# Designing a Minibinder for a Tail Assembly Chaperone

Our target is a tail assembly chaperone, or possibly one domain of it.

Target sequence: MADIIINGTSYPLKFGMKFLREVNKRNVVPVEGMKGVTENVGMKWMIAELMDNSVEALADAIFTANKTESPRLTLPEIDEFLDSEETDIDGVFNDVIGFLEKANATKRLVQDMKDMVAKKKAEMELEDEII

We start from this 73-residue minibinder: MKQRELERLIKAAKKLERLIKRLRKKAKKFKKSINEGSSGDPRKEFRLLLRLIQLEFIYDIVEEAVYEYEKNQ

This is the structural model for those sequences.
């Protein structure tokens, strides 16, 4: 059971199919002009941003995973929590990534992303040797 | 107005291609620095490679969209 503790209160997080669908409805716009083309890749993009230390992606993941649960969090509450100097932000990232690694809806995608990084690194090393 | 959308996508793909080239150069320079014994942050290499993979994936989606529009004209 995934949760986050904010000010002593446990807020459930659900990284299920509804979470996956909600994230995938978003457009990924890495450069201007791409809106409307990049539906259904939002979960891959969110995982990458989380691994790249995006606090905005962290807030979005928490908010979206809590949206179907009770008690509920608001974005201002999450923002305030993440802004606090008392918050172990690295720990929050690790917890959220860990939940995604375990959830049936997302765990294979997380592993696929890690495998792709390893493959890309090997490919770039081979390119240098072939020159 | 489909033609304007296609032109917009082609321009976006070219911007993305340039970004990908810059990131490839960054990743190669970073790897070269590590191999020469410089202190490098392995998380930075991981993040560069991750970003590159995601941009290449988006580029492939855009190129597929452009191809499908042109094929169905």

The site has a nonpolar surface formed by the target's Trp45, Ala48, Met51, Met116, Val117 and Met124, bordered by charged Asp52, Lys120 and Lys121. A loop around Pro30 lies to one side. The binder approaches with two helices, and its starting sequence is our first working design. Every structure and binding outcome here is computed, not measured.

## 1. F46P/L50S/R51G

With F46P/L50S/R51G, predicted affinity decreases sharply. The binder's Phe46 and Leu50 normally cover the target's Met51 and Val117, while Arg51 pairs with Asp52. The candidate has no reliable placement. Proline and glycine may weaken the helix, and serine offers little nonpolar surface, but we cannot separate these effects.

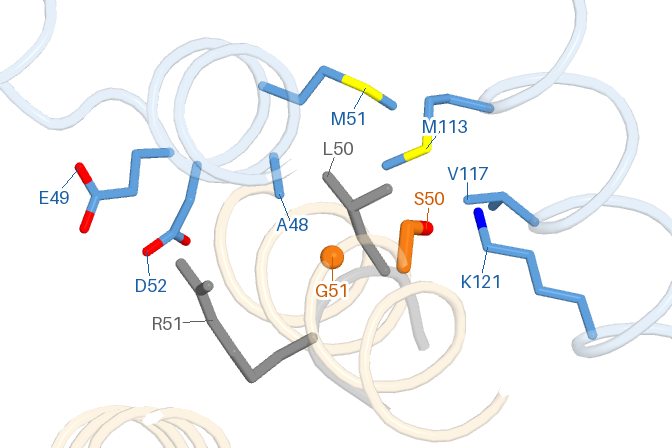
L50S and R51G near the target's Ala48, Met51 and Asp52, with old side chains gray, new ones orange and target residues blue. Dashes in these pictures mark polar contacts in a single prediction; a bond that most other predictions lack is treated as absent in the text.

## 2. E45D/R47Y

E45D/R47Y also gives much lower predicted affinity. In the binder's second helix, Glu45 and Arg47 form salt bridges to the target's Lys121 and Asp52. Aspartate has less reach and tyrosine has no charge, so either could explain why the binding mode becomes uncertain.

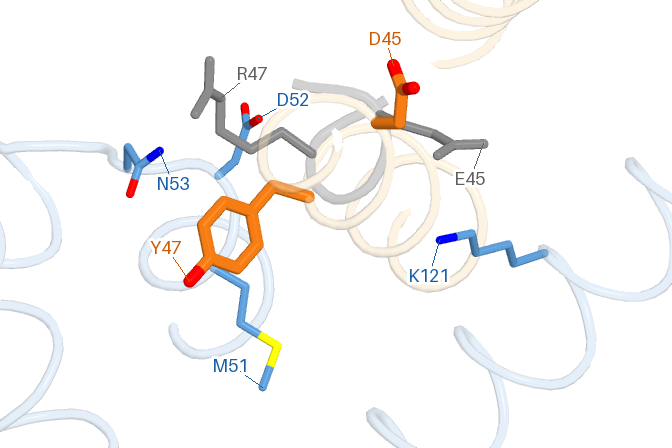
R47Y and E45D with the target's Asp52 and Lys121.

## 3. K31H

The modelled interface deteriorates with K31H. Lys31, in the binder's first helix, lies against the target's Glu125 and pairs with Asp128. Histidine may give up that attraction without adding useful packing, though no dependable structure emerges to check this.

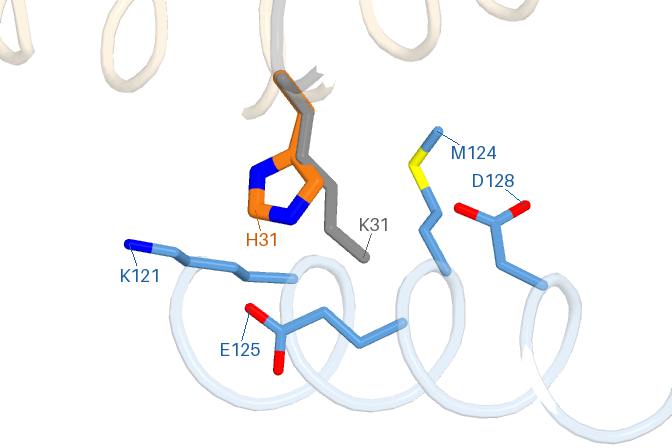
K31H, overlaid on the earlier pose, near the target's Glu125 and Asp128.

## 4. Q3E/L16Y

For Q3E/L16Y, predicted affinity increases. Binder position 3 makes no lasting contact either way. Leu16 touches the target's Met34, whereas Tyr16 meets Pro30, and aromatic rings often stack well on proline. The binder's Leu9 picks up Met34, and Phe57 shifts from Val41 to Met113. Tyrosine is a plausible cause, though untested alone. We carry both changes forward.

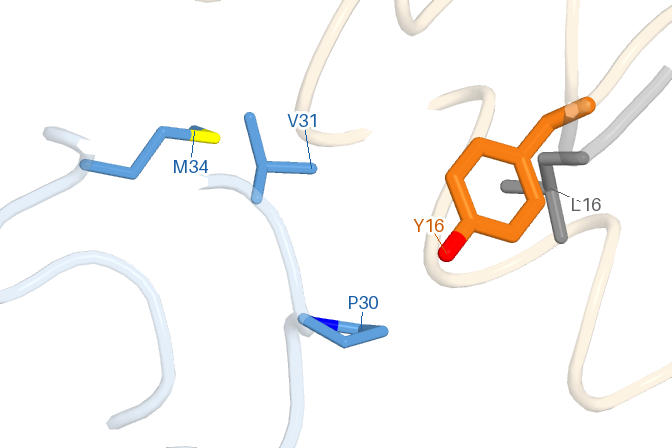
L16Y beside the target's Pro30, Val31 and Met34.

## 5. L49F

L49F makes predicted affinity far lower. The binder's Leu49 nestles among the target's Val117, Lys120 and Lys121, whose long lysine stems offer nonpolar surface. A rigid ring may fit this space less well, and the candidate cannot be placed with confidence.

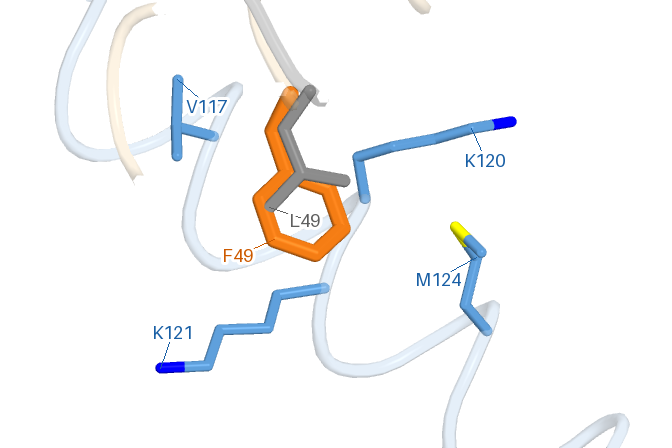
L49F among the target's Val117, Lys120, Lys121 and Met124.

## 6. L52D

With L52D, the modelled interface deteriorates badly. The binder's Leu52 rests on the target's Lys120. You might expect an acid to suit a lysine, yet no convincing complex forms. This position probably needs to cover the lysine's hydrocarbon stem.

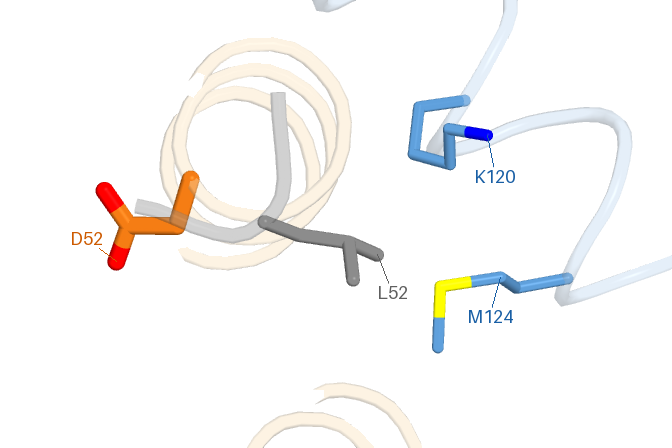
L52D, overlaid on the earlier pose, with the target's Lys120 and Met124.

## 7. F46Y/R47N

Predicted affinity decreases steeply for F46Y/R47N. Tyrosine adds a hydroxyl where the binder's Phe46 meets nonpolar Met51 and Val117 on the target. Asparagine cannot reproduce Arg47's salt bridge to the target's Asp52. Either might be costly, and the docking is too uncertain to say which.

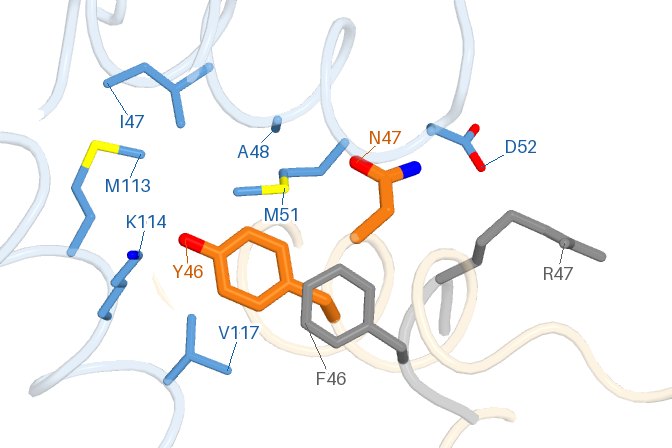
F46Y and R47N near the target's Met51, Asp52 and Val117.

## 8. L49Y/L52I/A65T

L49Y/L52I/A65T gives lower predicted affinity. The binder's Tyr49 keeps leucine's partners and also reaches the target's Met124. Ile52 moves from Lys120 to Met124, and Thr65 loses alanine's contact with Met34. The binder's Ala27 and Phe57 lose packing too, so the new contacts may come at the expense of overall fit.

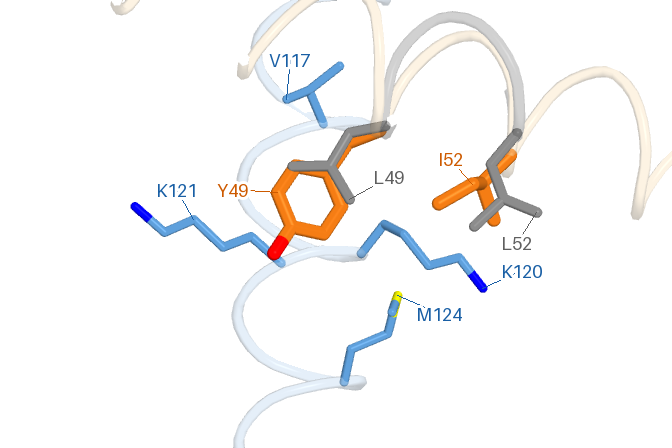
L49Y and L52I with the target's Val117, Lys120 and Met124.

## 9. L50A

When we make L50A, predicted affinity decreases. The binder's Leu50 spans the target's Ala48, Met51, Asp52 and Val117, while alanine only grazes Ala48, Met113 and Val117. Phe57 also slips off the target's Met113 and Met116. Leucine's bulk appears to fill the space between the target's helices.

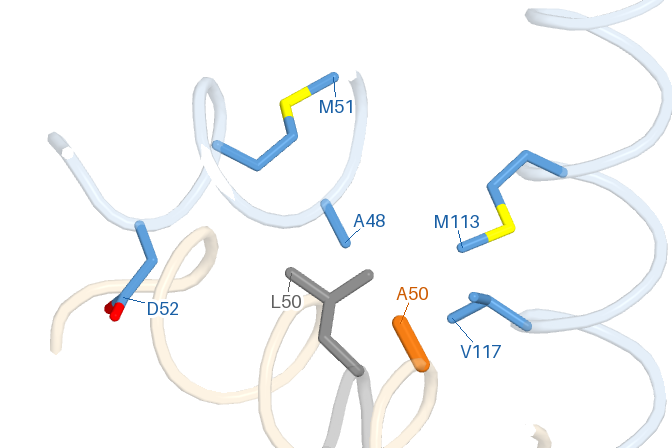
L50A facing the target's Ala48, Met51, Met113 and Val117.

## 10. R24L/K28Y/L50N

R24L/K28Y/L50N brings a large decrease in predicted affinity, with no trustworthy pose. The binder gives up both Arg24 and Lys28, which form salt bridges to the target's Glu127. It also puts a polar amide in Leu50's largely nonpolar surroundings. Any of these could contribute.

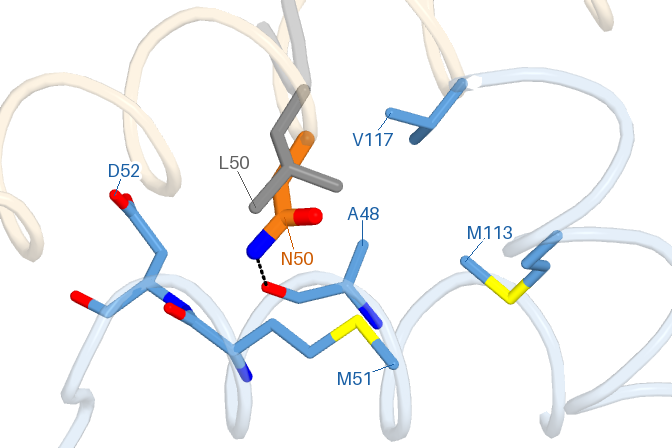
L50N near the target's Ala48, Met51 and Val117.

## 11. E56M

Predicted affinity is much lower with E56M. The binder's Glu56 forms a salt bridge with the target's Lys120, which neutral methionine cannot do. The candidate finds no well-defined position, suggesting that this charge pair helps anchor the helix.

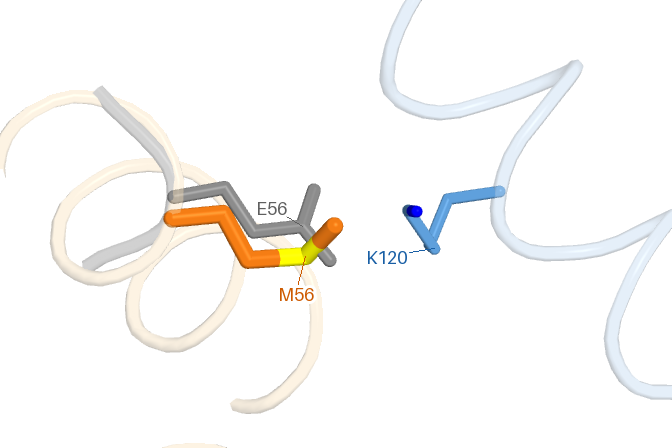
E56M, overlaid on the earlier pose, beside the target's Lys120.

## 12. K31Y

With K31Y, the modelled interface improves. In the working design, Lys31 pairs with the target's Glu125. Tyrosine gives up the charge but lies across both Met124 and Glu125, and the binder's Arg24 gains contact with Met124. Its broad ring may supply packing that the smaller histidine could not. Tyr31 joins the working design.

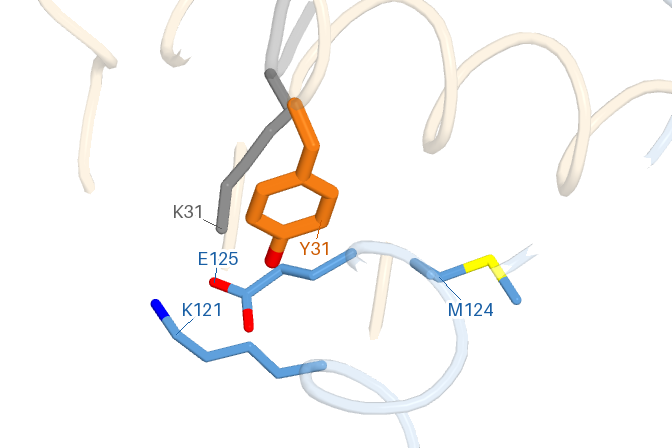
K31Y with the target's Lys121, Met124 and Glu125.

## 13. L49F/L50I

For L49F/L50I, predicted affinity is far lower. The binder's Phe49 adds contact with the target's Met124, while Ile50 trades Met51 and Asp52 for Met113. Farther off, Tyr16 leaves the target's Pro30, and Gln54 loses its hydrogen bond to Glu49. Since L49F is costly alone, we cannot judge isoleucine separately.

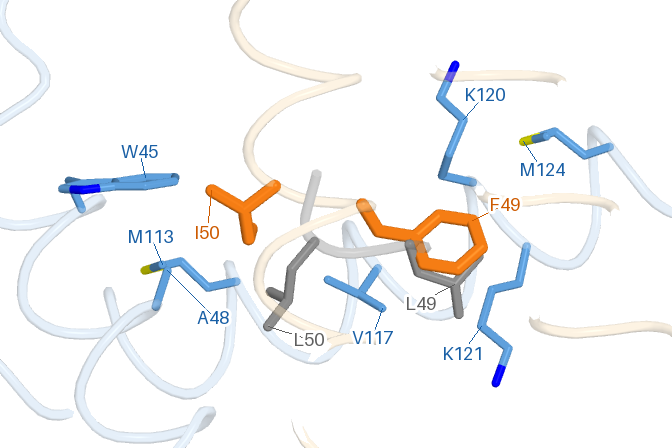
L50I and L49F near the target's Ala48, Met113, Val117 and Met124.

## 14. K28H/I53A

The modelled interface deteriorates severely with K28H/I53A. The binder's Lys28 hydrogen-bonds to the backbone of the target's Glu127 and Asp128, and Ile53 covers Met116, Val117 and Lys120. Histidine may lack the reach, or alanine the bulk. The resulting arrangement is too doubtful to tell.

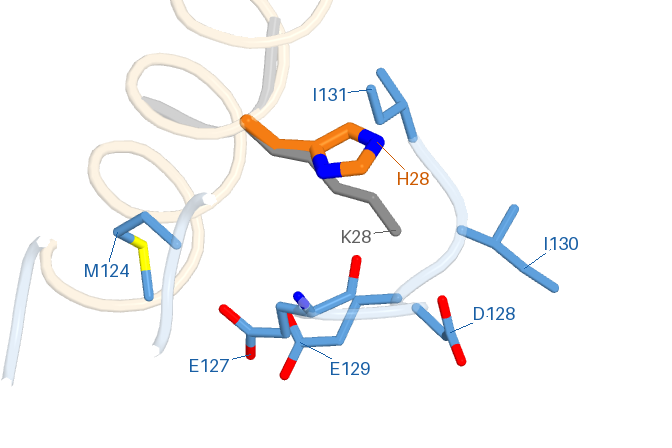
K28H, overlaid on the earlier pose, near the target's Glu127, Asp128 and Ile131.

## 15. F46L/I53V/F57S

Predicted affinity increases with F46L/I53V/F57S. The binder's Leu46 only brushes Met51 and Val117, and Ser57 gives up phenylalanine's contacts with the target's Lys44, Met113 and Met116. Val53, however, keeps isoleucine's partners and adds Met113, while Arg24 gains a salt bridge to the target's Glu123. Smaller side chains may let the helix settle better. All three changes enter the working design.

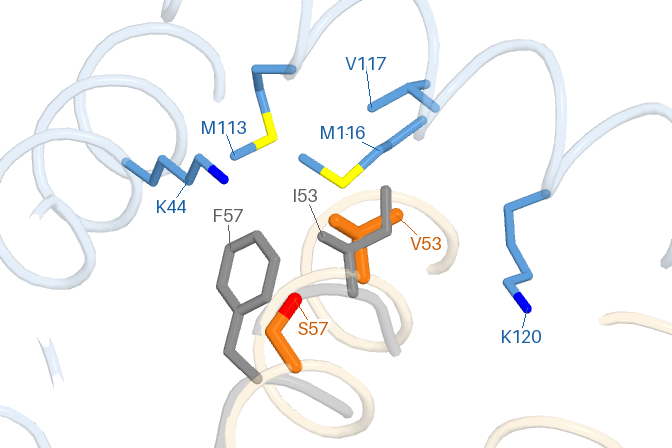
I53V and F57S with the target's Lys44, Met113, Met116 and Val117.

## 16. V53I

Restoring isoleucine with V53I makes predicted affinity lower. Binder position 53 loses the target's Met113. Although Leu46 gains packing on Val117, the Tyr16 contact with Pro30 and the Gln54 hydrogen bond to Glu49 disappear. This isolates valine's benefit in this background, and suggests that an extra carbon shifts the helix.

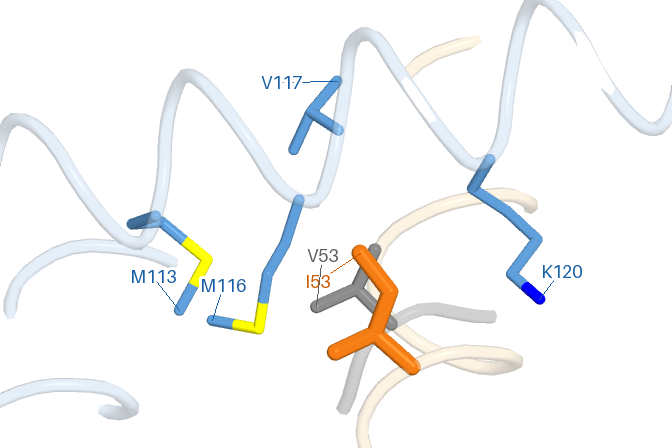
V53I facing the target's Met113, Met116, Val117 and Lys120.

## 17. L49F/Q54K

With L49F/Q54K, predicted affinity decreases greatly, and the binder's placement is unresolved. Gln54 normally lies against the target's Trp45 and Ala48 and hydrogen-bonds to Glu49. Lysine could in principle pair with that acid, but it arrives alongside the unfavorable Phe49, so its own effect is unknown.

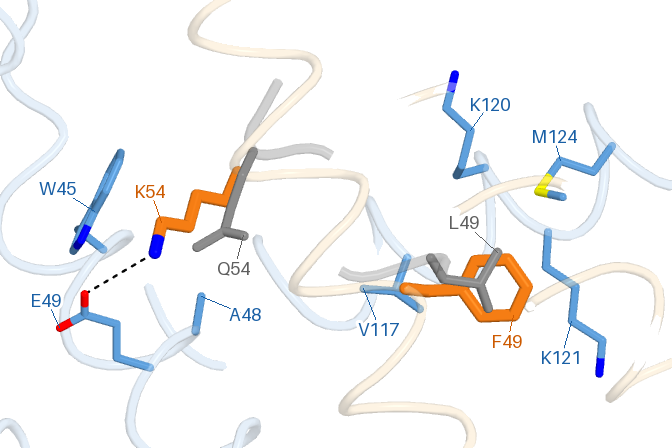
L49F and Q54K near the target's Trp45, Glu49, Val117 and Lys120.

## What this target wants

The best design is candidate 15, carrying Q3E/L16Y/K31Y/F46L/I53V/F57S. Its predicted affinity is far higher than at the start, and its interface is modelled with confidence.

Final sequence: MKERELERLIKAAKKYERLIKRLRKKAKKFYKSINEGSSGDPRKELRLLLRLVQLESIYDIVEEAVYEYEKNQ

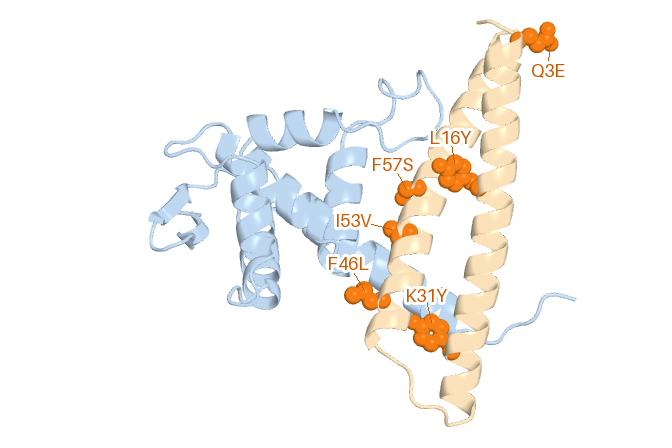
The final complex, with the target pale blue, the binder pale orange and side chains that differ from the start as orange spheres.

The predictions favor aliphatic side chains of the right size along the binder's second helix: Leu49, Leu50, Leu52 and Val53, covering the target's surface from Ala48 and Met51 across Val117 to the stem of Lys120. Large rings at binder positions 46 and 57 appear dispensable, at least alongside Val53.

Around this core, they favor an acid at binder position 56 for the target's Lys120. The best design also keeps Glu45 paired with the target's Lys121, Arg47 with Asp52 and Gln54 with Glu49, though none is tested alone. On the first helix, tyrosine is favored at 31, against the target's Met124 and Glu125, and probably at 16, against Pro30.

On the same computed evidence, avoid aromatic rings at binder position 49, small or polar residues at 50, aspartate at 52, histidine at 31 and loss of the charge at 56.